# Substitutions in a minibinder against ribosomal protein uL24

The target was large ribosomal subunit protein uL24.

Target sequence: MQKIRRDDEIIVIAGKDKGKRGKVLKVLADDRLVVGGINLVKRHTKPNPMSGVQGGIVEKEAPLHASNVAIFNGATNKADRVGFKVEDGKKIRVFKSTQKAVDA

Starting binder sequence: DEYRYSLRELLRMLRRYFEEYPEEFRYYWEFIKGAREEEDLRDTFADMLQDYLGDEERAERIIAGFSDEELEEMRRELIRYARR

The predicted pose of the binder on its target:
């Protein structure tokens, strides 16, 4: 069972974006994540006069390694870890500090 | 018809794009090889085509015309292209 999933709120714990929070947009192979507003890189695009797109340089989220983030616990307003427990015969994700379900 | 493309035509457009902008290929390579869900792979192709055409609506409509299996085949061809 995967600890960090799409739509989780995370906080960056290492690197240039340390302390920033974002929502997981994609989970890729090799423990890579794409997180909204995090690890922005500059990229070139072609102009399209018909659509109004000017082209040039835009910013998009590049993947980052999951070791650089932690799940964010909104109830404690702190970084947390994902644990698991059995509830009603089913294994669920919980925040380790509060034992509350990650998926409300 | 600006929304009808064969799988071969799409592959040719993306190859030309990456030949002109190899840094864009390096960026998208992580997404191409790492996509684990059909939705993520489809989003990746739509994003690549959007960047090439500069037209989000057109890119989405073109990509909507391909099945998930066709996009998987496109991924395999791009991986083969990158490895030669």
């Amino acid at each position: 069972m995967q600890k960090i999933r799409r739509d989780d709120e995370i906080i960056v714990i290492a690197g240039k974006d340390k302390g920033k929070r974002g929502k997981v947009l994609k989970v890729l192979a090799d423990d890579r994540l794409v997180v909204g507003g995090i690890n922005l890189v500059k990229r070139h695009t072609k102009p399209n006069p018909m659509s109004g797109v000017q082209g040039g340089i835009v910013e998009k989220e590049a993947p980052l390694h999951a070791s650089n983030v932690a799940i964010f616990n909104g109830a404690t307003n702190k970084a947390d870890r994902v644990g698991f427990k059995v509830e009603d015969g089913k294994k669920i994700r919980v925040f380790k500090s509060t034992q509350k379900a990650v998926d409300a | 018809d600006e929304y009808r493309y064969s799988l071969r035509e799409l592959l040719r457009m993306l190859r030309r794009y990456f030949e002109e902008y190899p840094e864009e290929f390096r960026y998208y390579w992580e997404f191409i090889k790492g996509a684990r869900e059909e939705e993520d792979l489809r989003d990746t192709f739509a994003d690549m085509l959007q960047d090439y055409l500069g037209d989000e609506e057109r890119a989405e409509r073109i990509i909507a015309g391909f099945s998930d299996e066709e996009l998987e085949e496109m991924r395999r061809e791009l991986i083969r292209y990158a490895r030669r």

All structures and effects on binding described here came from calculation, and none from experiment.

## Gly34→Glu and Glu37→Asp

The starting binder was the first template. Its Gly34, in helix 2, made a backbone-to-backbone hydrogen bond with target Ala29, and loop residue Glu37 formed a salt bridge with target Arg6. Predicted affinity decreased sharply, and the mutant was discarded. It could not be placed reliably on the target, perhaps because a side chain at position 34 obstructed the close approach of the backbones.

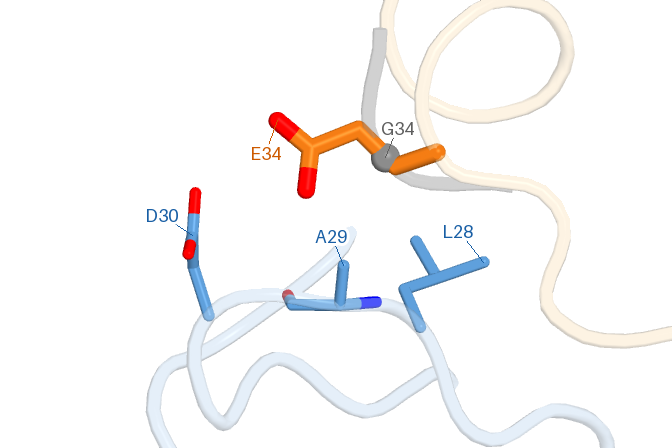
Gly34→Glu near target Leu28, Ala29 and Asp30, with the old residue in gray, the new in orange and the target's in blue. Here and below, any dashes link polar atoms that lie close in one sampled model; a bond that most other predictions lack is treated as absent in the text.

## Asp51→Ala and Tyr52→Ala

In binder helix 3, Asp51 paired with target Lys60, and Tyr52 lay against target Lys46. The calculation favored this mutant, which became the template. Ala51 made a backbone-to-backbone hydrogen bond with target Lys46, which Ala52 only grazed. Binder Tyr17 and Glu24 gained contacts with target His44, as did binder Asp43 with target Lys26. Small, helix-friendly alanines may have let the backbones settle together, though neither was tested alone.

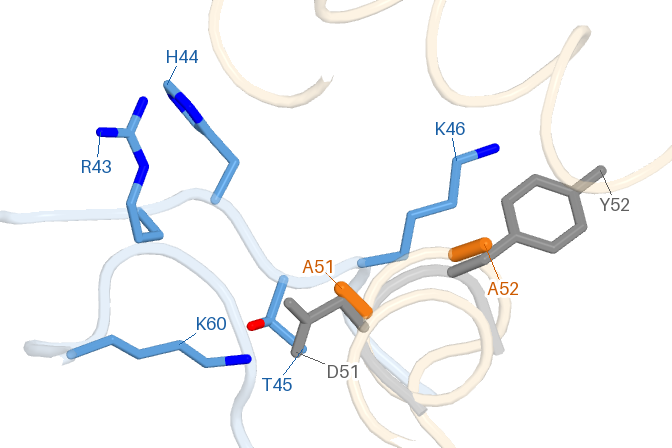
Asp51→Ala and Tyr52→Ala beside target Arg43 through Lys46 and Lys60.

## Tyr27→Met and Gln50→Ser

Binder Tyr27, in helix 2, contacted target Val41, Arg43, Lys60, Glu61 and Ala62 and hydrogen-bonded to the Glu61 backbone. Binder Gln50 brushed target Thr45. Predicted affinity was lower, so the template stood. Met27 retained only target Lys60, Ser50 remained peripheral, and binder Glu24 lost its salt bridge to target Arg43. In this setting, methionine apparently did not make up for the ring's broad coverage.

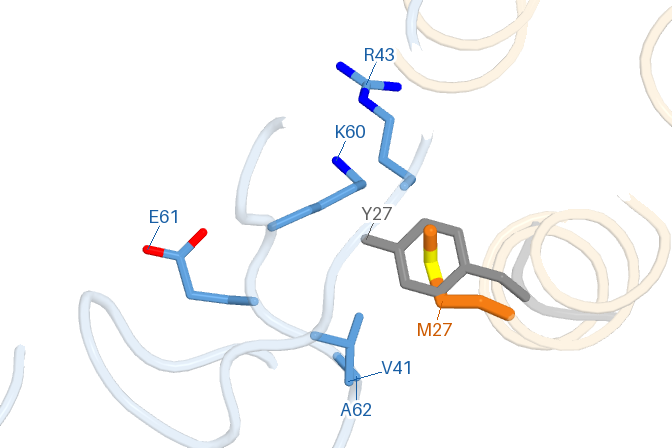
Tyr27→Met among target Val41, Arg43, Lys60, Glu61 and Ala62.

## Arg36→Met and Glu37→Trp

In the binder loop after helix 2, Arg36 rested on target Leu28 and Ala29, while Glu37 paired with target Arg6. The mutant underperformed in silico and was dropped. Met36 additionally reached target Val27, but Trp37 found no lasting partner, and binder Asp40 and Asp43 lost their packing against target Lys26. Exchanging charges for hydrophobic groups probably suited this polar edge poorly.

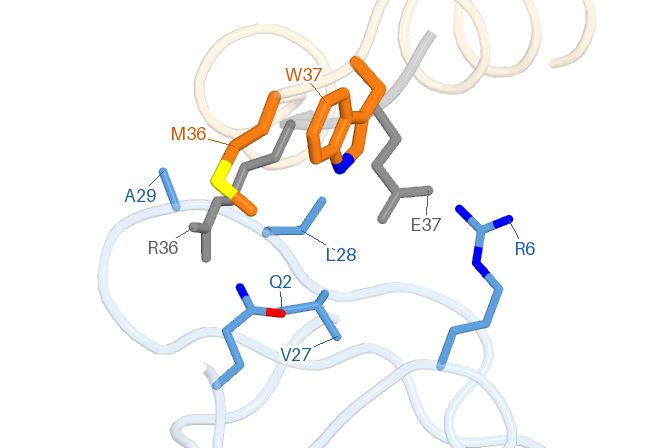
Arg36→Met and Glu37→Trp near target Arg6, Val27, Leu28 and Ala29.

## Asp55→Ser and Arg58→Ile

Binder loop residue Asp55 lightly touched target Asn48, and Arg58, in helix 4, had no persistent contact. Predicted affinity was essentially unchanged, and the template was kept. Both new residues skimmed target Asn48, with Ser55 also grazing target Ser51. These positions seemed too peripheral to add much, and the loss of binder Glu39's salt bridge to target Arg6 had no evident net cost.

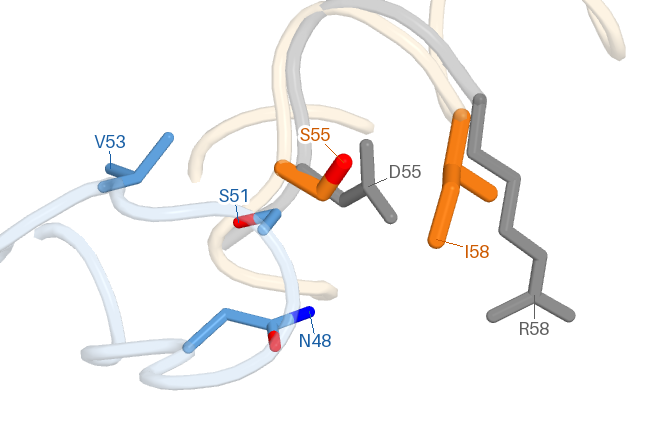
Asp55→Ser and Arg58→Ile beside target Asn48, Ser51 and Val53.

## Phe31→Ile and Ala35→Val

Phe31, in binder helix 2, sat against target Lys26, Val34 and Pro63, and binder Ala35 grazed target Leu28. The calculation showed no clear preference, so neither substitution was adopted. Ile31 kept only target Pro63, and Val35 still made little contact. The thinner packing did not explain the even result, though the aromatic ring appeared dispensable.

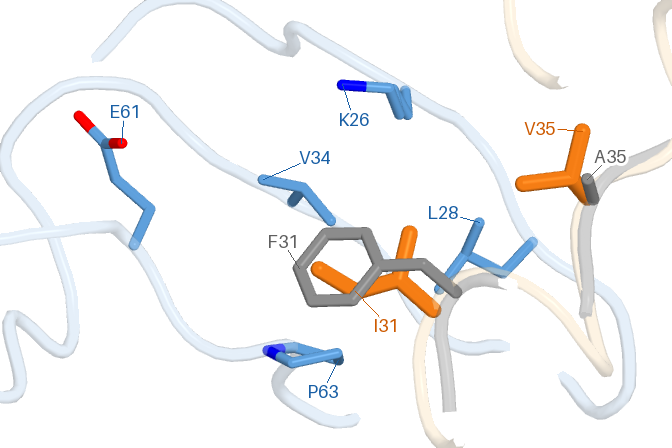
Phe31→Ile and Ala35→Val facing target Lys26, Leu28, Val34 and Pro63.

## Tyr27→Trp and Asp55→Gly

Binder Tyr27 spanned the target strands carrying Val41 and Glu61, whereas binder Asp55 hardly reached target Asn48. Predicted affinity was far lower, and the template remained. No dependable bound structure emerged. Tryptophan may have been too bulky for the site, although added loop flexibility from glycine could also have contributed.

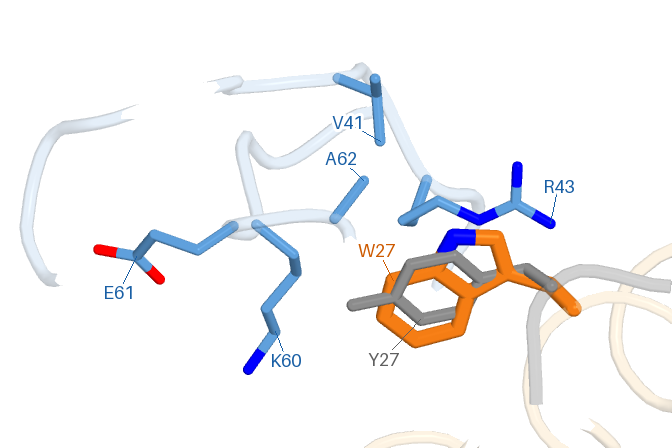
Tyr27→Trp with target Val41, Arg43 and Lys60 through Ala62.

## Asp47→Tyr and Gly54→Asp

Asp47, in binder helix 3, lay just within reach of target Lys26 and Lys60. The backbone of binder Gly54 hydrogen-bonded to target Asn48. The calculation strongly disfavored the mutant and left its position uncertain, so it was rejected. Tyrosine removed a negative charge near the lysines, and aspartate may have strained the turn after helix 3, a setting that often suits glycine.

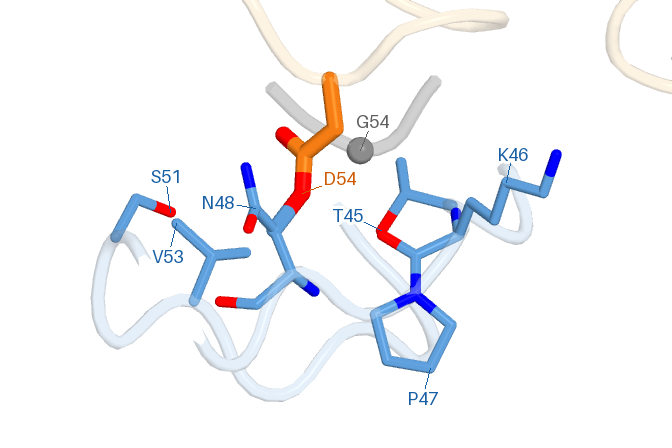
Gly54→Asp beside target Lys46, Pro47, Asn48, Ser51 and Val53.

## Glu24→Tyr and Asp47→Pro

Glu24, in binder helix 2, formed a salt bridge with target Arg43 and a hydrogen bond to the target His44 backbone. Binder Asp47 grazed target Lys26 and Lys60. This pair greatly underperformed in silico and was set aside. No convincing complex was obtained. Proline probably disrupted helix 3, and tyrosine could not supply glutamate's charge.

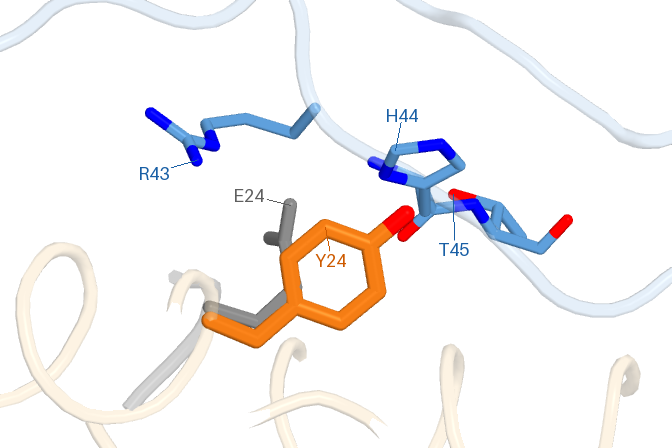
Glu24→Tyr superimposed on the template's pose, near target Arg43, His44 and Thr45.

## Asp40→Gly and Asp55→Leu

Asp40, in binder helix 3, paired with target Arg6 and leaned on target Lys26, while binder Asp55 brushed target Asn48. A large decrease in predicted affinity left the template in place. The binding mode was unresolved. The mutant had less negative charge facing a basic surface, and glycine may also have loosened the helix.

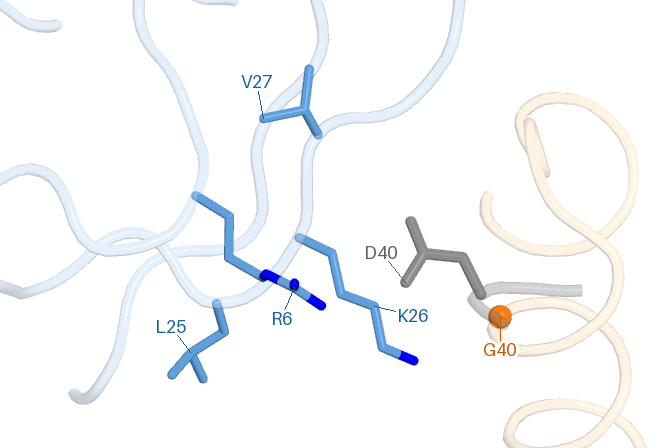
Asp40→Gly near target Arg6, Leu25, Lys26 and Val27.

## Glu20→Leu and Gly34→Arg

Glu20, in binder helix 1, formed a salt bridge with target Lys46, and binder Gly34 bonded to the target Ala29 backbone. Predicted affinity was much lower, and the mutant was not kept. It had no trustworthy placement. Arginine at position 34 had now fared like glutamate, suggesting a problem of space or backbone shape more than charge.

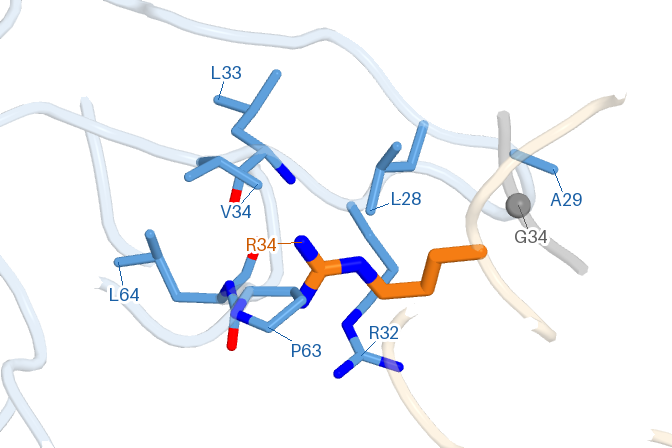
Gly34→Arg overlaid on the template's pose, near target Leu28, Ala29, Arg32 and Pro63.

## Gly34→Val and Asp43→Gln

Binder Gly34 met the backbone of target Ala29, and Asp43, in binder helix 3, made a salt bridge with target Lys26. The pair was heavily disfavored by the calculation and discarded. Again the complex could not be modelled reliably. Branched valine plausibly blocked the backbone contact, while glutamine gave up the charge pairing.

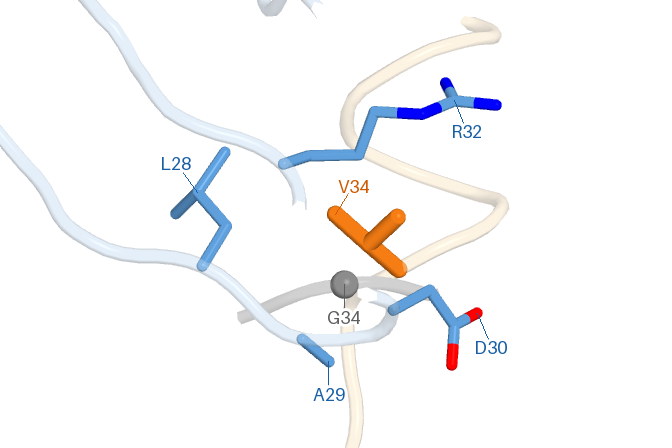
Gly34→Val beside target Leu28, Ala29, Asp30 and Arg32.

## Glu20→Leu and Glu30→Asp

Binder Glu20 paired with target Lys46, while Glu30, in helix 2, skimmed target Leu28, Arg32 and Pro63. Predicted affinity decreased, and the template held. Asp30 gained a salt bridge to target Arg32, but Leu20 had no stable partner, and binder Tyr17, Tyr21 and Glu24 lost contacts with target His44. Those losses likely outweighed the gain. Since Leu20 allowed a defined complex here, Gly34→Arg looked like the larger problem in their earlier pairing.

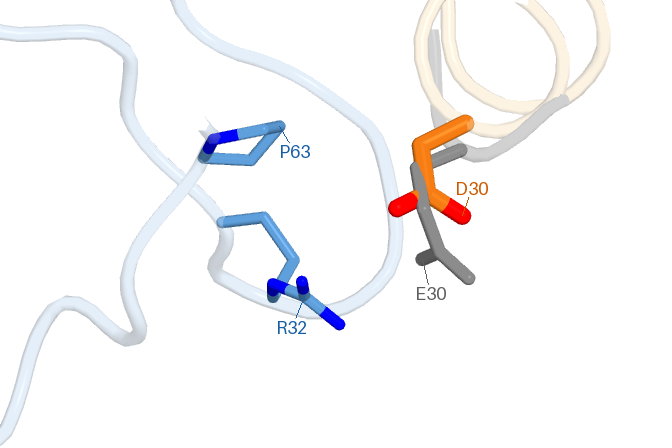
Glu30→Asp with target Arg32 and Pro63.

## Phe31→Arg and Asp40→Glu

Binder Phe31 covered target Lys26, Val34 and Pro63, and binder Asp40 engaged target Arg6 and Lys26. Predicted affinity decreased steeply, so the template was retained. No credible docking arrangement was found. Glutamate preserved the charge at position 40, making arginine, on a largely nonpolar patch beside a lysine, the likelier cause.

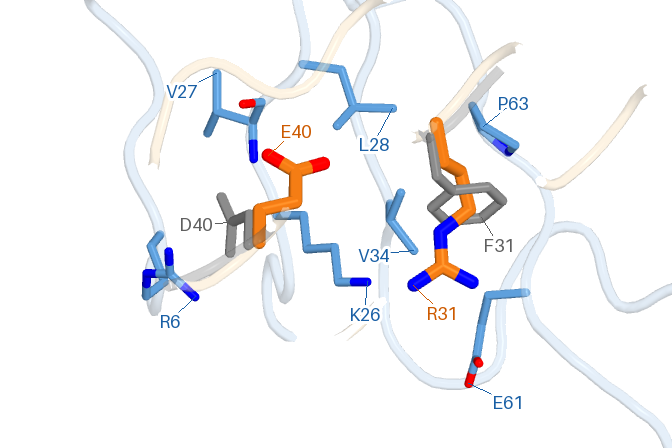
Phe31→Arg and Asp40→Glu placed on the template's pose, near target Arg6, Lys26, Val34 and Pro63.

## Tyr27→Met and Phe31→Ile

These residues lay a turn apart on binder helix 2. Tyr27 covered target Val41, Arg43 and Lys60 through Ala62, and Phe31 touched target Lys26, Val34 and Pro63. Predicted affinity increased greatly, and the mutant became the template.

Met27 lay against target Lys60 and Ala62, while Ile31 kept the phenylalanine's partners and added target Leu28. Binder Tyr28 switched its hydrogen bond from target Lys60 to Arg43, and binder Tyr17 gained one to the target Lys46 backbone, although binder Glu20 and Glu24 lost salt bridges. Neither substitution had helped with its earlier partner. Shrinking both rings together may have let the helix reseat in a way that either remaining ring prevented.

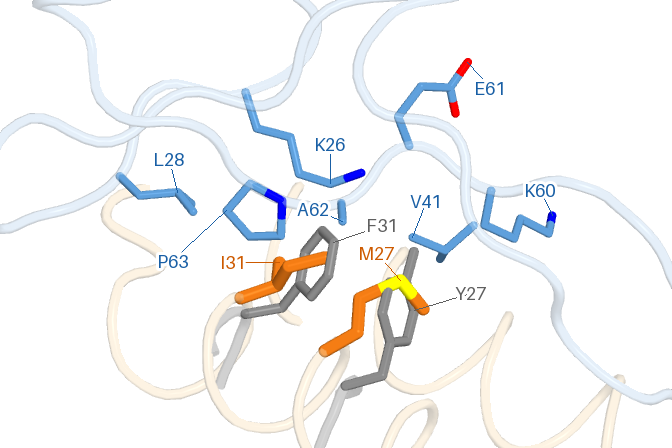
Tyr27→Met and Phe31→Ile facing target Lys26, Leu28, Lys60, Ala62 and Pro63.

## Glu24→Asn and Gln50→Ser

In the new template, Glu24 contacted target Lys42, Arg43 and His44, hydrogen-bonding to the last, and binder Gln50 grazed target Thr45. The calculation disfavored the mutant, which was dropped. Asn24 bonded to the backbones of target Lys42 and His44, and Ser50 stayed marginal, but binder Met27 and Asp47 no longer packed against target Lys60. The shorter, neutral residue at position 24 may have shifted the binder at the expense of other contacts.

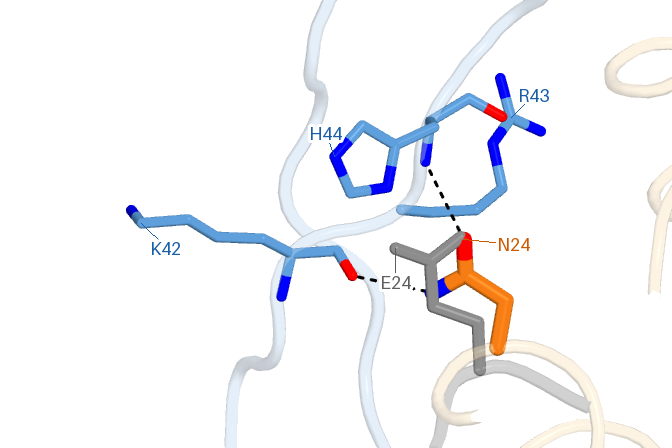
Glu24→Asn alongside target Lys42, Arg43 and His44.

## Arg36→Met and Ala51→Glu

Binder Arg36 rested on target Leu28. Binder Ala51 touched target Arg43 and bonded to the target Lys46 backbone. The mutant fell far below the template in silico and was rejected. Met36 nevertheless added target Val27 and Ala29, and Glu51 formed a salt bridge with target Arg43. Binder Tyr17 and Tyr28 lost their hydrogen bonds to target Lys46 and Arg43, respectively. Glu51 may have competed with Tyr28, but the contacts did not fully explain so large a decline.

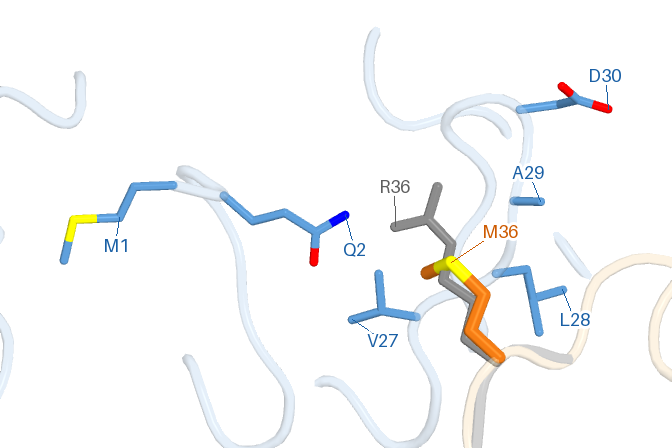
Arg36→Met near target Gln2, Val27, Leu28 and Ala29.

## Gln50→Ser and Leu53→Phe

In binder helix 3, Gln50 brushed target Thr45, and Leu53 hydrogen-bonded through its backbone to target Asn48. Predicted affinity stayed about level, and the template was unchanged. Phe53 kept the backbone bond, and Ser50 only skimmed target Arg43 and Thr45. Neither side chain appeared to carry much of the interface.

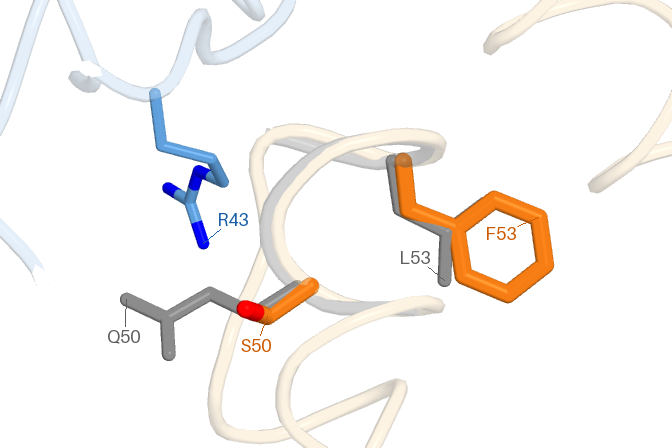
Gln50→Ser and Leu53→Phe with target Arg43.

## Glu37→Asp and Gly54→Ser

Binder Glu37 now made only glancing contact with target Arg6, and the backbone of binder Gly54 bonded to target Ser51. Predicted affinity was lower, and the mutant was not adopted. Asp37 formed a salt bridge with target Arg6. Ser54 traded the Ser51 bond for one to the target Lys46 backbone and touched target Asn48 and Val53. These gains did not account for the outcome, which may have reflected the turn's preference for glycine.

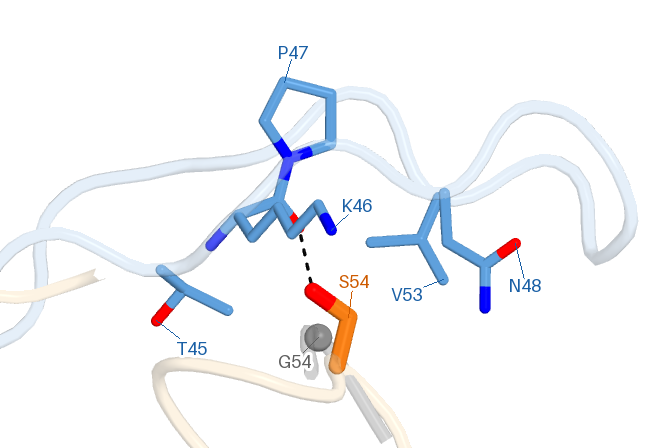
Gly54→Ser beside target Lys46, Asn48 and Val53.

## The final design

The best design carried Tyr27→Met, Phe31→Ile, Asp51→Ala and Tyr52→Ala. Its predicted affinity was far higher than the starting binder's, and its interface was modelled with confidence.

Final binder sequence: DEYRYSLRELLRMLRRYFEEYPEEFRMYWEIIKGAREEEDLRDTFADMLQAALGDEERAERIIAGFSDEELEEMRRELIRYARR

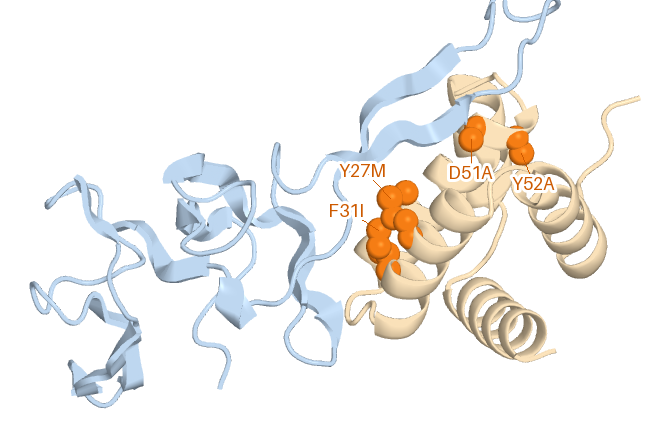
The final complex, with the target in pale blue, the binder in pale orange and the side chains that differ from the start as orange spheres.

## What the predictions favored

The predictions favored medium-sized nonpolar side chains at binder positions 27 and 31, introduced together: methionine against target Lys60 and Ala62, and isoleucine against target Lys26, Leu28, Val34 and Pro63. Around them, binder Tyr17, Tyr21, Glu24 and Tyr28 supplied packing and hydrogen bonds along target Lys42 through Lys46. Acidic residues at binder positions 40, 43 and 47 complemented target Arg6, Lys26, Arg43 and Lys60.

Small residues were preferred where the binder's backbone approached the target, with glycine at 34 and 54 and the alanine pair at 51 and 52. Binder positions 50, 53, 55 and 58 tolerated some substitutions without predicted benefit.

Because substitutions came in pairs, individual blame remained an inference. With that limit, the calculations argued against replacing either glycine, placing tryptophan at 27 or arginine at 31, replacing Glu24, removing the acids at 40, 43 and 47, or making positions 36 and 37 hydrophobic. An added salt bridge did not ensure higher predicted affinity, and close backbone fit and compatible neighboring side chains appeared to matter more.